# Swapping side chains on a nanobody against a putative pre-16S rRNA nuclease

The target, a putative pre-16S rRNA nuclease from Shouchella clausii (possibly one domain of it): MKTIGLDVGTKTIGVAISDAFGWTAQGLPTIQRSEDDPNRDFEALAQLIKENDVQKVVIGYPKNMNGTVGESATRSETFARTLEQQCNVQTVLWDERLTTAAAQRVLIDADVSRKKRKKAVDKMAAVFILQGYLDRQSHTLT

The starting nanobody: QVQLVESGGGLVQPGRSLRLSCAASGYTILVYPRAWYRQAPGKQRELVASIFFLGTTNYADSVKGRFTISRDNGKNTVYLQMNSLKPEDTAVYYCNVGPGEYWGQGTQVTVSS

Computed backbone of the complex, before any changes:
């Protein structure tokens, strides 16, 4: 069974998927959101869920920088509820801010330019959401 | 674009060690999930070990305690230290870097008397 991670934006949905053991996240093609028919977005996700035997979907929870919940986070909550109803999956809201901040620090320490850092981190958003969740679920200490 | 170059494979006797390296080009590998996979003849490719940039590692039960995944960010390189090698470890070993599209060409590891 695999886990999906989502970065739900207003125009796009970033998508990541785990391996069968839940160890590592890999990115999938971004879904372009439908302006005309929101159900098309959920139909695309339903197909991915079915094809990969997904039981759980992790959705990014974009809190404000001060840790408070804003309109973007409320939209993610609503999206998660709809997905649960339409696709019969469990959802988890996940705050990826710590992972994103840590990634920026690593790239700064490697002398990566601000422009390249932003591009890399923005591209990876769904992967960071999913991988952060997967790491928290791992109790295996080796 | 990211290019991955594996090295360190070879033919060794059982009980010996090898260290595989995966050198990357490009700045993004440092924050990507990284993993080693292997594929033996006639078998499906299997995940062997993974590491995330925050430090979490995972290992297949068959290699746990014998293999160690590590990284050197200064060299943009990921390693697989393989100790106490067994004939069952014979396979082509592949480096993988998220977002999942970056694979190396593979390096052969053969463990035989």
């Amino acid at each position: 069974m695999k886990t999906i991670g989502l970065d739900v934006g207003t125009k796009t949905i970033g998508v990541a998927i785990s391996d069968a053991f839940g160890w590592t996240a890999q990115g999938l093609p971004t879904i372009q959101r439908s302006e005309d028919d929101p159900n098309r977005d959920f139909e695309a996700l339903a197909q991915l869920i079915k094809e990969n035997d997904v039981q759980k979907v992790v959705i990014g929870y974009p809190k404000n920088m001060n840790g408070t919940v804003g309109e973007s986070a409320t939209r993610s909550e609503t999206f998660a509820r709809t997905l649960e109803q339409q696709c019969n999956v469990q959802t988890v809201l996940w705050d990826e801010r710590l992972t994103t901040a840590a990634a920026q620090r690593v790239l700064i320490d490697a002398d990566v330019s601000r422009k390249k850092r932003k591009k890399a981190v923005d591209k990876m958003a769904a992967v960071f959401i999913l991988q952060g969740y997967l790491d928290r679920q791992s109790h295996t200490l080796t | 674009q990211v290019q991955l170059v594996e090295s360190g494979g070879g033919l060794v006797q059982p009980g010996r060690s090898l260290r595989l390296s995966c050198a990357a080009s490009g700045y993004t590998i440092l924050v990507y999930p990284r993993a080693w996979y292997r594929q033996a003849p006639g078998k499906q490719r299997e995940l062997v070990a993974s590491i995330f940039f925050l430090g979490t590692t995972n290992y297949a039960d068959s290699v746990k305690g014998r293999f160690t995944i590590s990284r050197d960010n200064g060299k943009n390189t990921v390693y697989l230290q393989m100790n106490s090698l067994k004939p069952e470890d014979t396979a082509v070993y592949y480096c993988n870097v998220g977002p999942g599209e970056y694979w190396g060409q593979g390096t052969q590891v053969t463990v035989s008397s």

The site combines a helical face of the target, including A103, V106, L107, F128 and D135, with a loop and strand running from W23 to G27. The nanobody's CDR1 lies against the helices, CDR3 meets the strand, and CDR2 reaches from the helices to the loop. Numbering is sequential along each chain, without an antibody scheme.

Every structure and every effect on binding here comes from computation, not experiment. Each candidate swaps nanobody residues in the incumbent, the best design so far, and is compared with it.

## Candidate 1: N58I

What does isoleucine do at CDR2 position 58?

Result: Predicted affinity is much lower, and N58 stays. The asparagine rests against the target's W23, while the isoleucine version cannot be placed reliably. A branched hydrocarbon may suit this spot less than a flat, polar group.

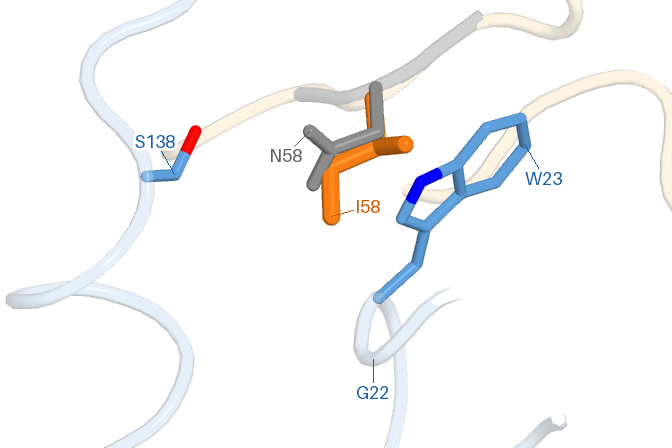
N58I laid onto the incumbent's pose near G22, W23 and S138, with the old side chain gray, the new one orange and target residues blue. Here and below, any dashes link polar atoms that lie close in one sampled model; the text goes by what most predictions agree on, which may be fewer bonds.

## Candidate 2: V31A

How does alanine fare at CDR1 position 31?

Result: The swap is predicted to impair binding and is dropped. V31 sits in a hydrophobic patch formed by the target's A103, V106, L107 and F128. Alanine yields no dependable pose, perhaps because a lone methyl group leaves the patch underfilled.

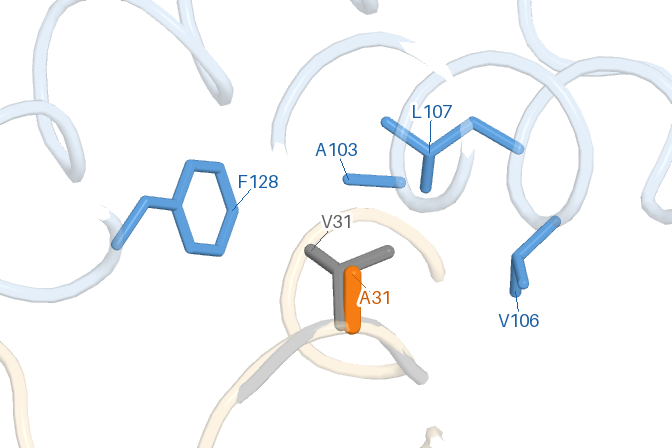
V31A with target residues A103, V106, L107 and F128.

## Candidate 3: F52K and N58W

What happens with lysine and tryptophan in CDR2?

Result: The pair is predicted to destabilize the complex severely, so the incumbent stands. F52 lies against the target's T99, F128 and Q131, and N58 against its W23. The new pose is uncertain. Trading a packed ring for a charge could be costly, but the two effects cannot be separated.

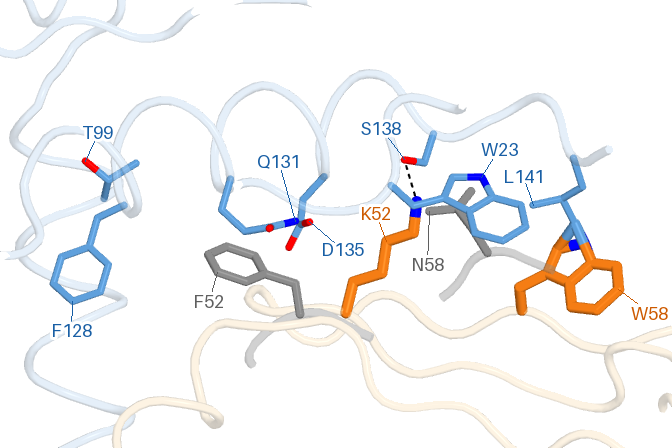
F52K and N58W amid target residues including W23, T99, F128 and Q131.

## Candidate 4: P99T and G100R

How does CDR3 respond to threonine and arginine?

Result: Predicted affinity falls sharply, and neither swap is kept. P99 makes a backbone hydrogen bond with the target's G27, and G100 grazes its Q26. No reliable pose emerges. Proline and glycine both have unusual backbone preferences, so replacing them may reshape the loop.

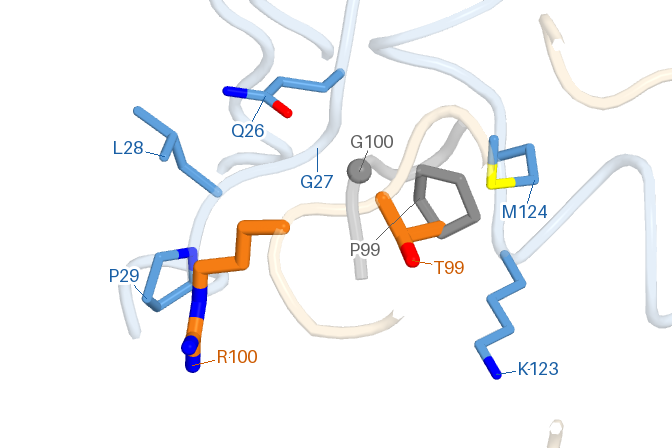
P99T and G100R near the target's Q26, G27, K123 and M124.

## Candidate 5: Y27E

What comes of glutamate at CDR1 position 27?

Result: The swap is predicted to improve binding, making this the incumbent. Tyrosine leans on the target's V112, whereas glutamate forms a salt bridge with its K116. That charge pairing plausibly outweighs the lost packing.

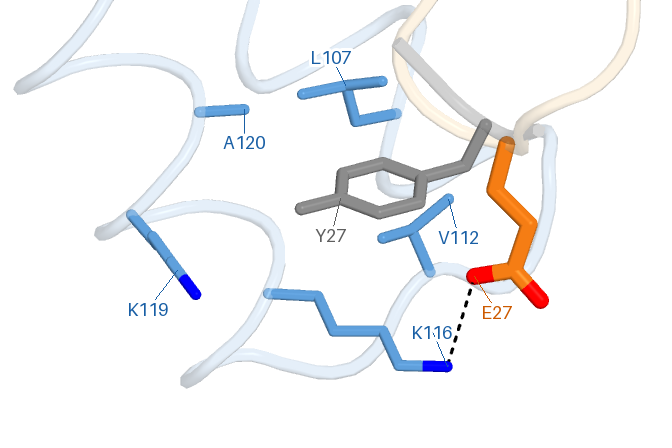
Y27E with target residues including V112, K116 and K119.

## Candidate 6: V31M

How does methionine compare with valine at CDR1 position 31?

Result: It is predicted to impair binding heavily, and V31 remains. Valine's fit against the target's A103, V106, L107 and F128 gives way to an uncertain pose. Since alanine also loses, the patch seems to need a particular shape, which a long, flexible chain may not supply.

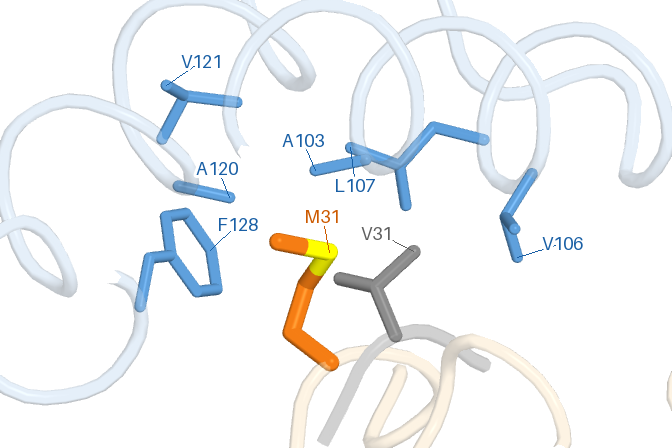
V31M near the target's A103, V106, L107 and F128.

## Candidate 7: E27P and G98S

What do proline in CDR1 and serine in CDR3 do together?

Result: Predicted affinity is higher, and both swaps carry forward. P27 gives up the salt bridge to the target's K116 and rests on its V112. G98 has a backbone hydrogen bond to the target's G27, while S98 bonds to the backbone of its A25. Proline may stiffen CDR1 and serine may secure CDR3, though neither can be credited alone.

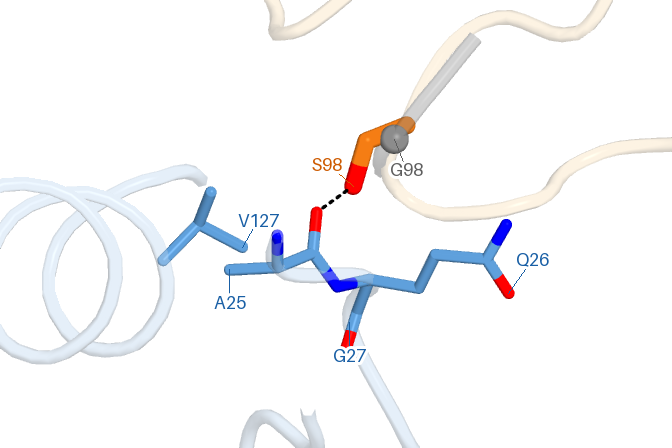
G98S beside the target's A25, Q26, G27 and V127.

## Candidate 8: F52V

What is the effect of valine at CDR2 position 52?

Result: The swap is predicted to destabilize the complex greatly and is discarded. Phenylalanine spans the target's T99, F128 and Q131, but valine reaches only Q131. Nanobody T56 also loses its hydrogen bond and packing with the target's D135. New contacts from nanobody P33 to target T24, and nanobody F53 to target F128, apparently cannot replace the ring.

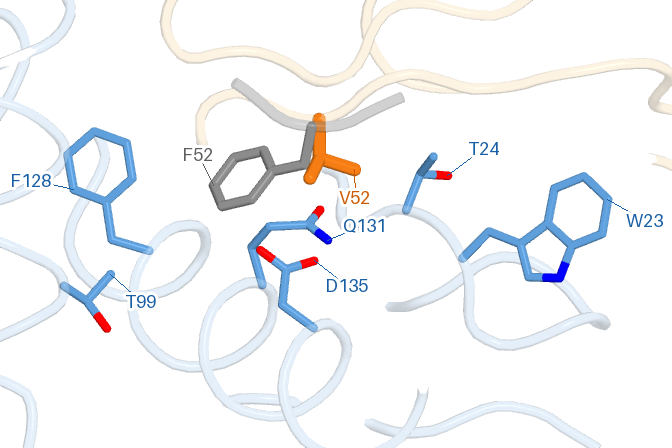
F52V with target residues including T99, F128, Q131 and D135.

## Candidate 9: Y59Q, S98R and G100R

How do a CDR2 glutamine and two CDR3 arginines fare?

Result: Predicted affinity is far lower, leaving the incumbent in place. Y59 only brushes the target's W23, S98 bonds to its A25 backbone, and G100 skims its Q26. The candidate has no trustworthy pose. Arginines might crowd the strand, but no single swap can be blamed.

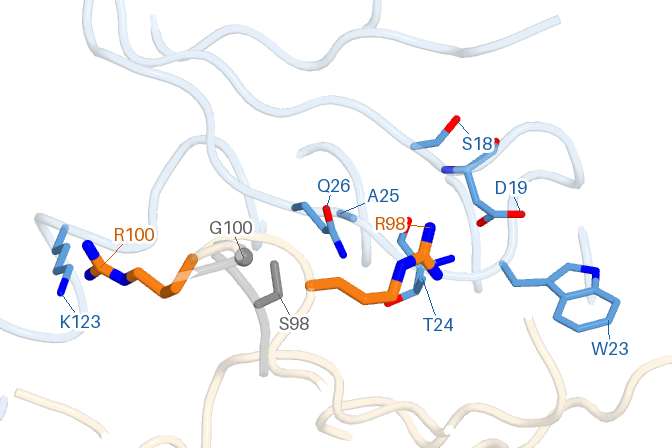
S98R and G100R laid onto the incumbent's pose near the target's A25, Q26 and K123.

## Candidate 10: T56V and N58Y

What follows from valine and tyrosine in CDR2?

Result: Together they are predicted to impair binding severely, and both are dropped. T56 hydrogen-bonds to the target's D135 and packs against D135 and H139. Valine lacks the hydroxyl and makes only glancing contacts.

Y58 extends beyond the target's W23 to D19 and F21, but the nanobody's framework L47 loses D19 and W23, and its N96 loses a hydrogen bond to target Q26. Gains elsewhere, including a bond from nanobody S50 to target T24, do not seem to compensate.

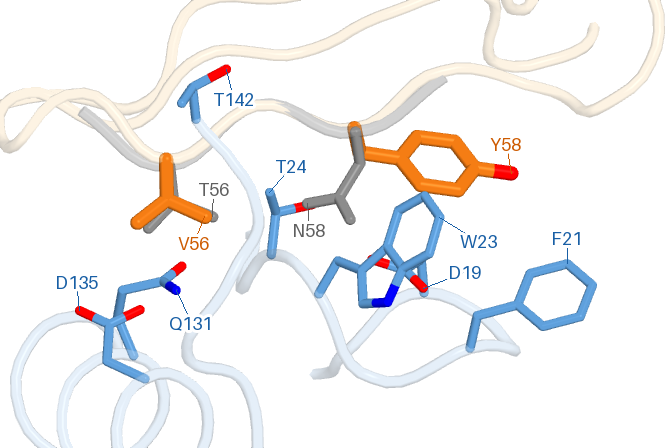
N58Y and T56V near the target's D19, F21, W23 and D135, with the old binder laid onto the new pose.

## Candidate 11: F52D

What does aspartate do at CDR2 position 52?

Result: Predicted affinity drops steeply, so F52 stays. The ring's contacts with the target's T99, F128 and Q131 give way to an unresolved pose. Aspartate is short and costly to bury, and its result, like valine's, suggests a need for a broad nonpolar surface.

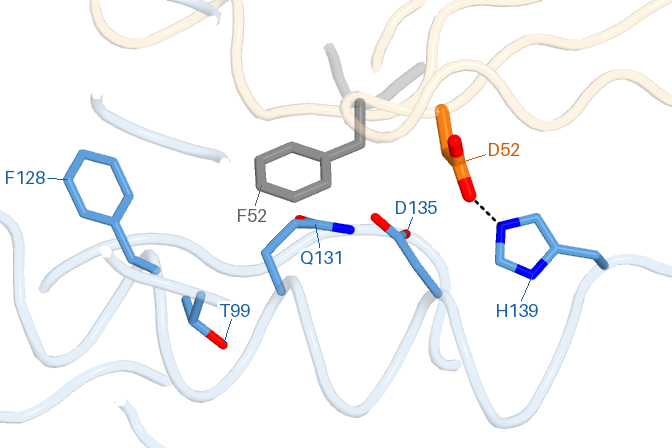
F52D near the target's T99, F128, Q131 and D135.

## Candidate 12: T28V and V31I

How does CDR1 take valine and isoleucine?

Result: The pair is predicted to destabilize the complex and is set aside. V28 meets the target's A120 as threonine does, and I31 keeps valine's partners, A103, V106, L107 and F128. Nanobody F53 even gains contact with that F128. The contacts do not explain the loss.

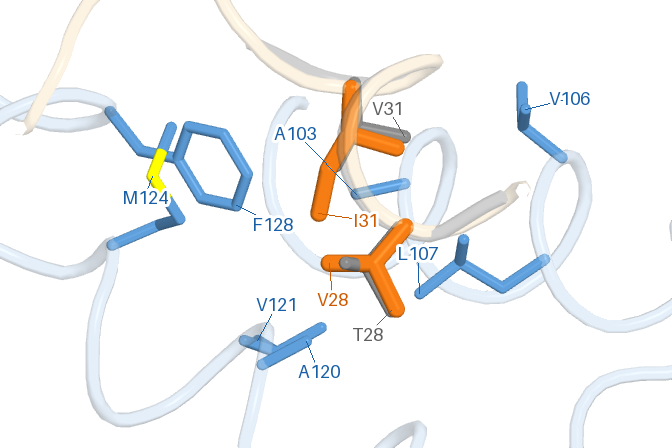
V31I and T28V with target residues including A103, L107, A120 and F128.

## Candidate 13: T56A and S98H

What about alanine in CDR2 with histidine in CDR3?

Result: Predicted affinity is much lower, and the incumbent holds. The swaps remove hydroxyls at two hydrogen-bonding positions, T56 facing the target's D135 and S98 facing its A25 backbone. With no credible new pose, either change could be responsible.

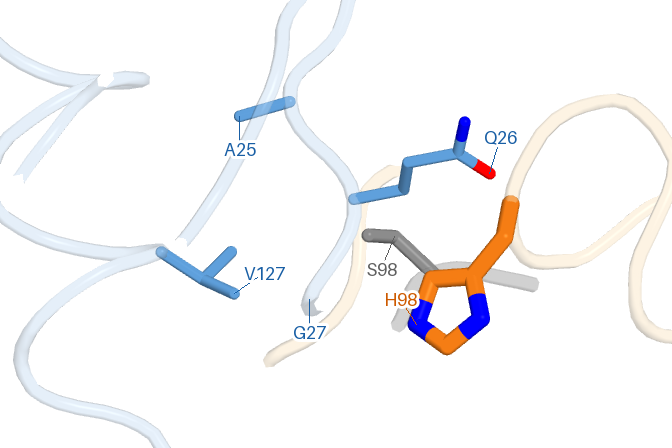
S98H beside the target's A25, Q26, G27 and V127.

## Candidate 14: V31P, N58H and Y59R

How does a CDR1 proline combine with histidine and arginine in CDR2?

Result: The trio is predicted to stabilize the complex and becomes the incumbent. P31 keeps the target's A103, L107 and F128 but lets go of V106. H58 still rests on its W23, which R59, like the tyrosine, scarcely reaches.

Nearby, nanobody Y32 gains a hydrogen bond to the target's A120 backbone and packing against F128. Nanobody T28 loses target A120, and nanobody F53 loses target T99. Proline may reseat CDR1 while filling much of valine's space, but no swap is tested alone.

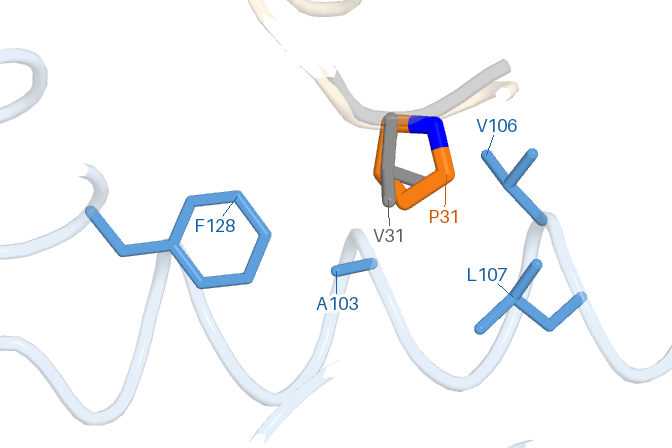
V31P with the target's A103, V106, L107 and F128.

## Candidate 15: Y32F

What happens when CDR1 position 32 loses its hydroxyl?

Result: Predicted affinity is essentially unchanged, and Y32 is retained. Phenylalanine forfeits the hydrogen bond to the target's A120 backbone, but packs against that residue and keeps M124 and F128. The ring appears to matter more than the bond.

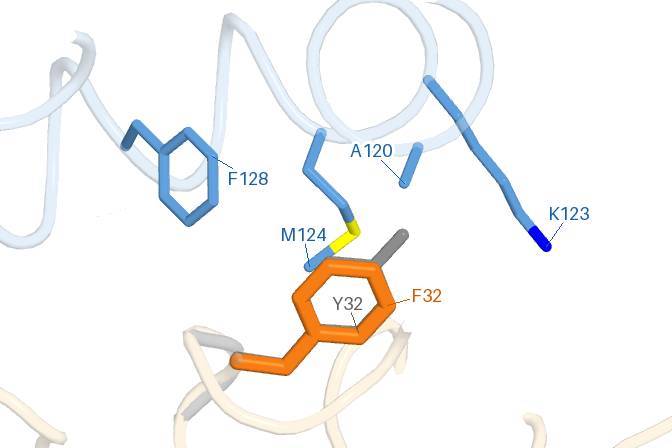
Y32F near the target's A120, K123, M124 and F128.

## Candidate 16: P27Y, F52R and H58Y

How do tyrosines at 27 and 58 work with arginine at 52?

Result: The combination is predicted to impair binding greatly and is not adopted. In the incumbent, P27 touches the target's V112, F52 its T99, F128 and Q131, and H58 its W23. The candidate cannot be positioned with confidence. Losing F52 fits the earlier pattern, though the tyrosines may contribute.

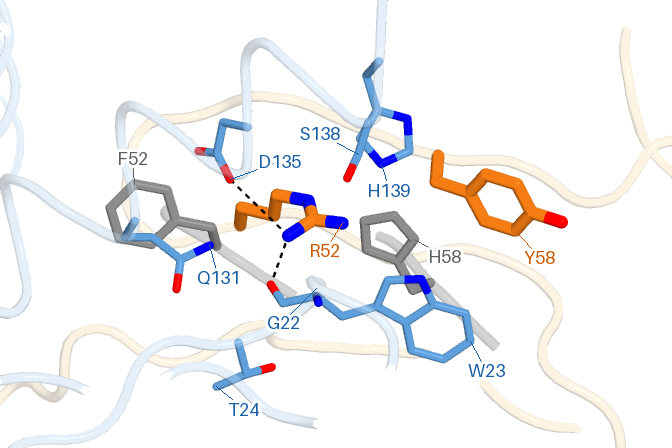
F52R and H58Y near target residues including W23, Q131 and D135.

## The resulting design

Candidate 14 is the best overall: QVQLVESGGGLVQPGRSLRLSCAASGPTILPYPRAWYRQAPGKQRELVASIFFLGTTHRADSVKGRFTISRDNGKNTVYLQMNSLKPEDTAVYYCNVSPGEYWGQGTQVTVSS

It carries Y27P, V31P, N58H, Y59R and G98S. Its predicted affinity is far higher than the starting nanobody's, and its interface is modelled with confidence.

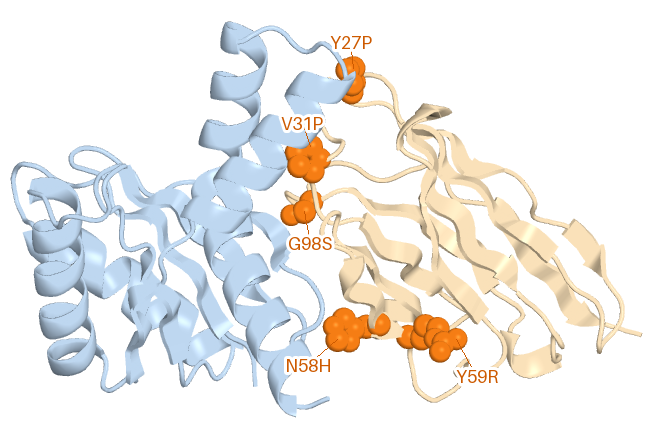
The final complex, with the target pale blue, the binder pale orange and side chains that differ from the start as orange spheres.

## What this target wants from a binder

On the helical face, the predictions favor nonpolar side chains of the right shape. Keep nanobody F52 against the target's T99, F128 and Q131, since every candidate with a smaller or charged residue there fares far worse. Position 31 favors compact valine or, alongside other swaps, proline, while alanine and methionine lose. Position 32 accepts tyrosine or phenylalanine against the target's M124 and F128. Nanobody L30, P33 and F53 add packing but go untested. At position 27, glutamate beats tyrosine, and proline serves in the best design.

Around that core, the predictions favor modest polar residues: nanobody T56 against target D135, asparagine or histidine at 58 against target W23, and S98, P99 and G100 along the target's strand, with N96 bonding to its Q26. Avoid isoleucine at 58. Be wary of tyrosine or tryptophan there, of removing the hydroxyl at 56, and of bulky residues at 98 or 100, although these warnings rest on combined swaps.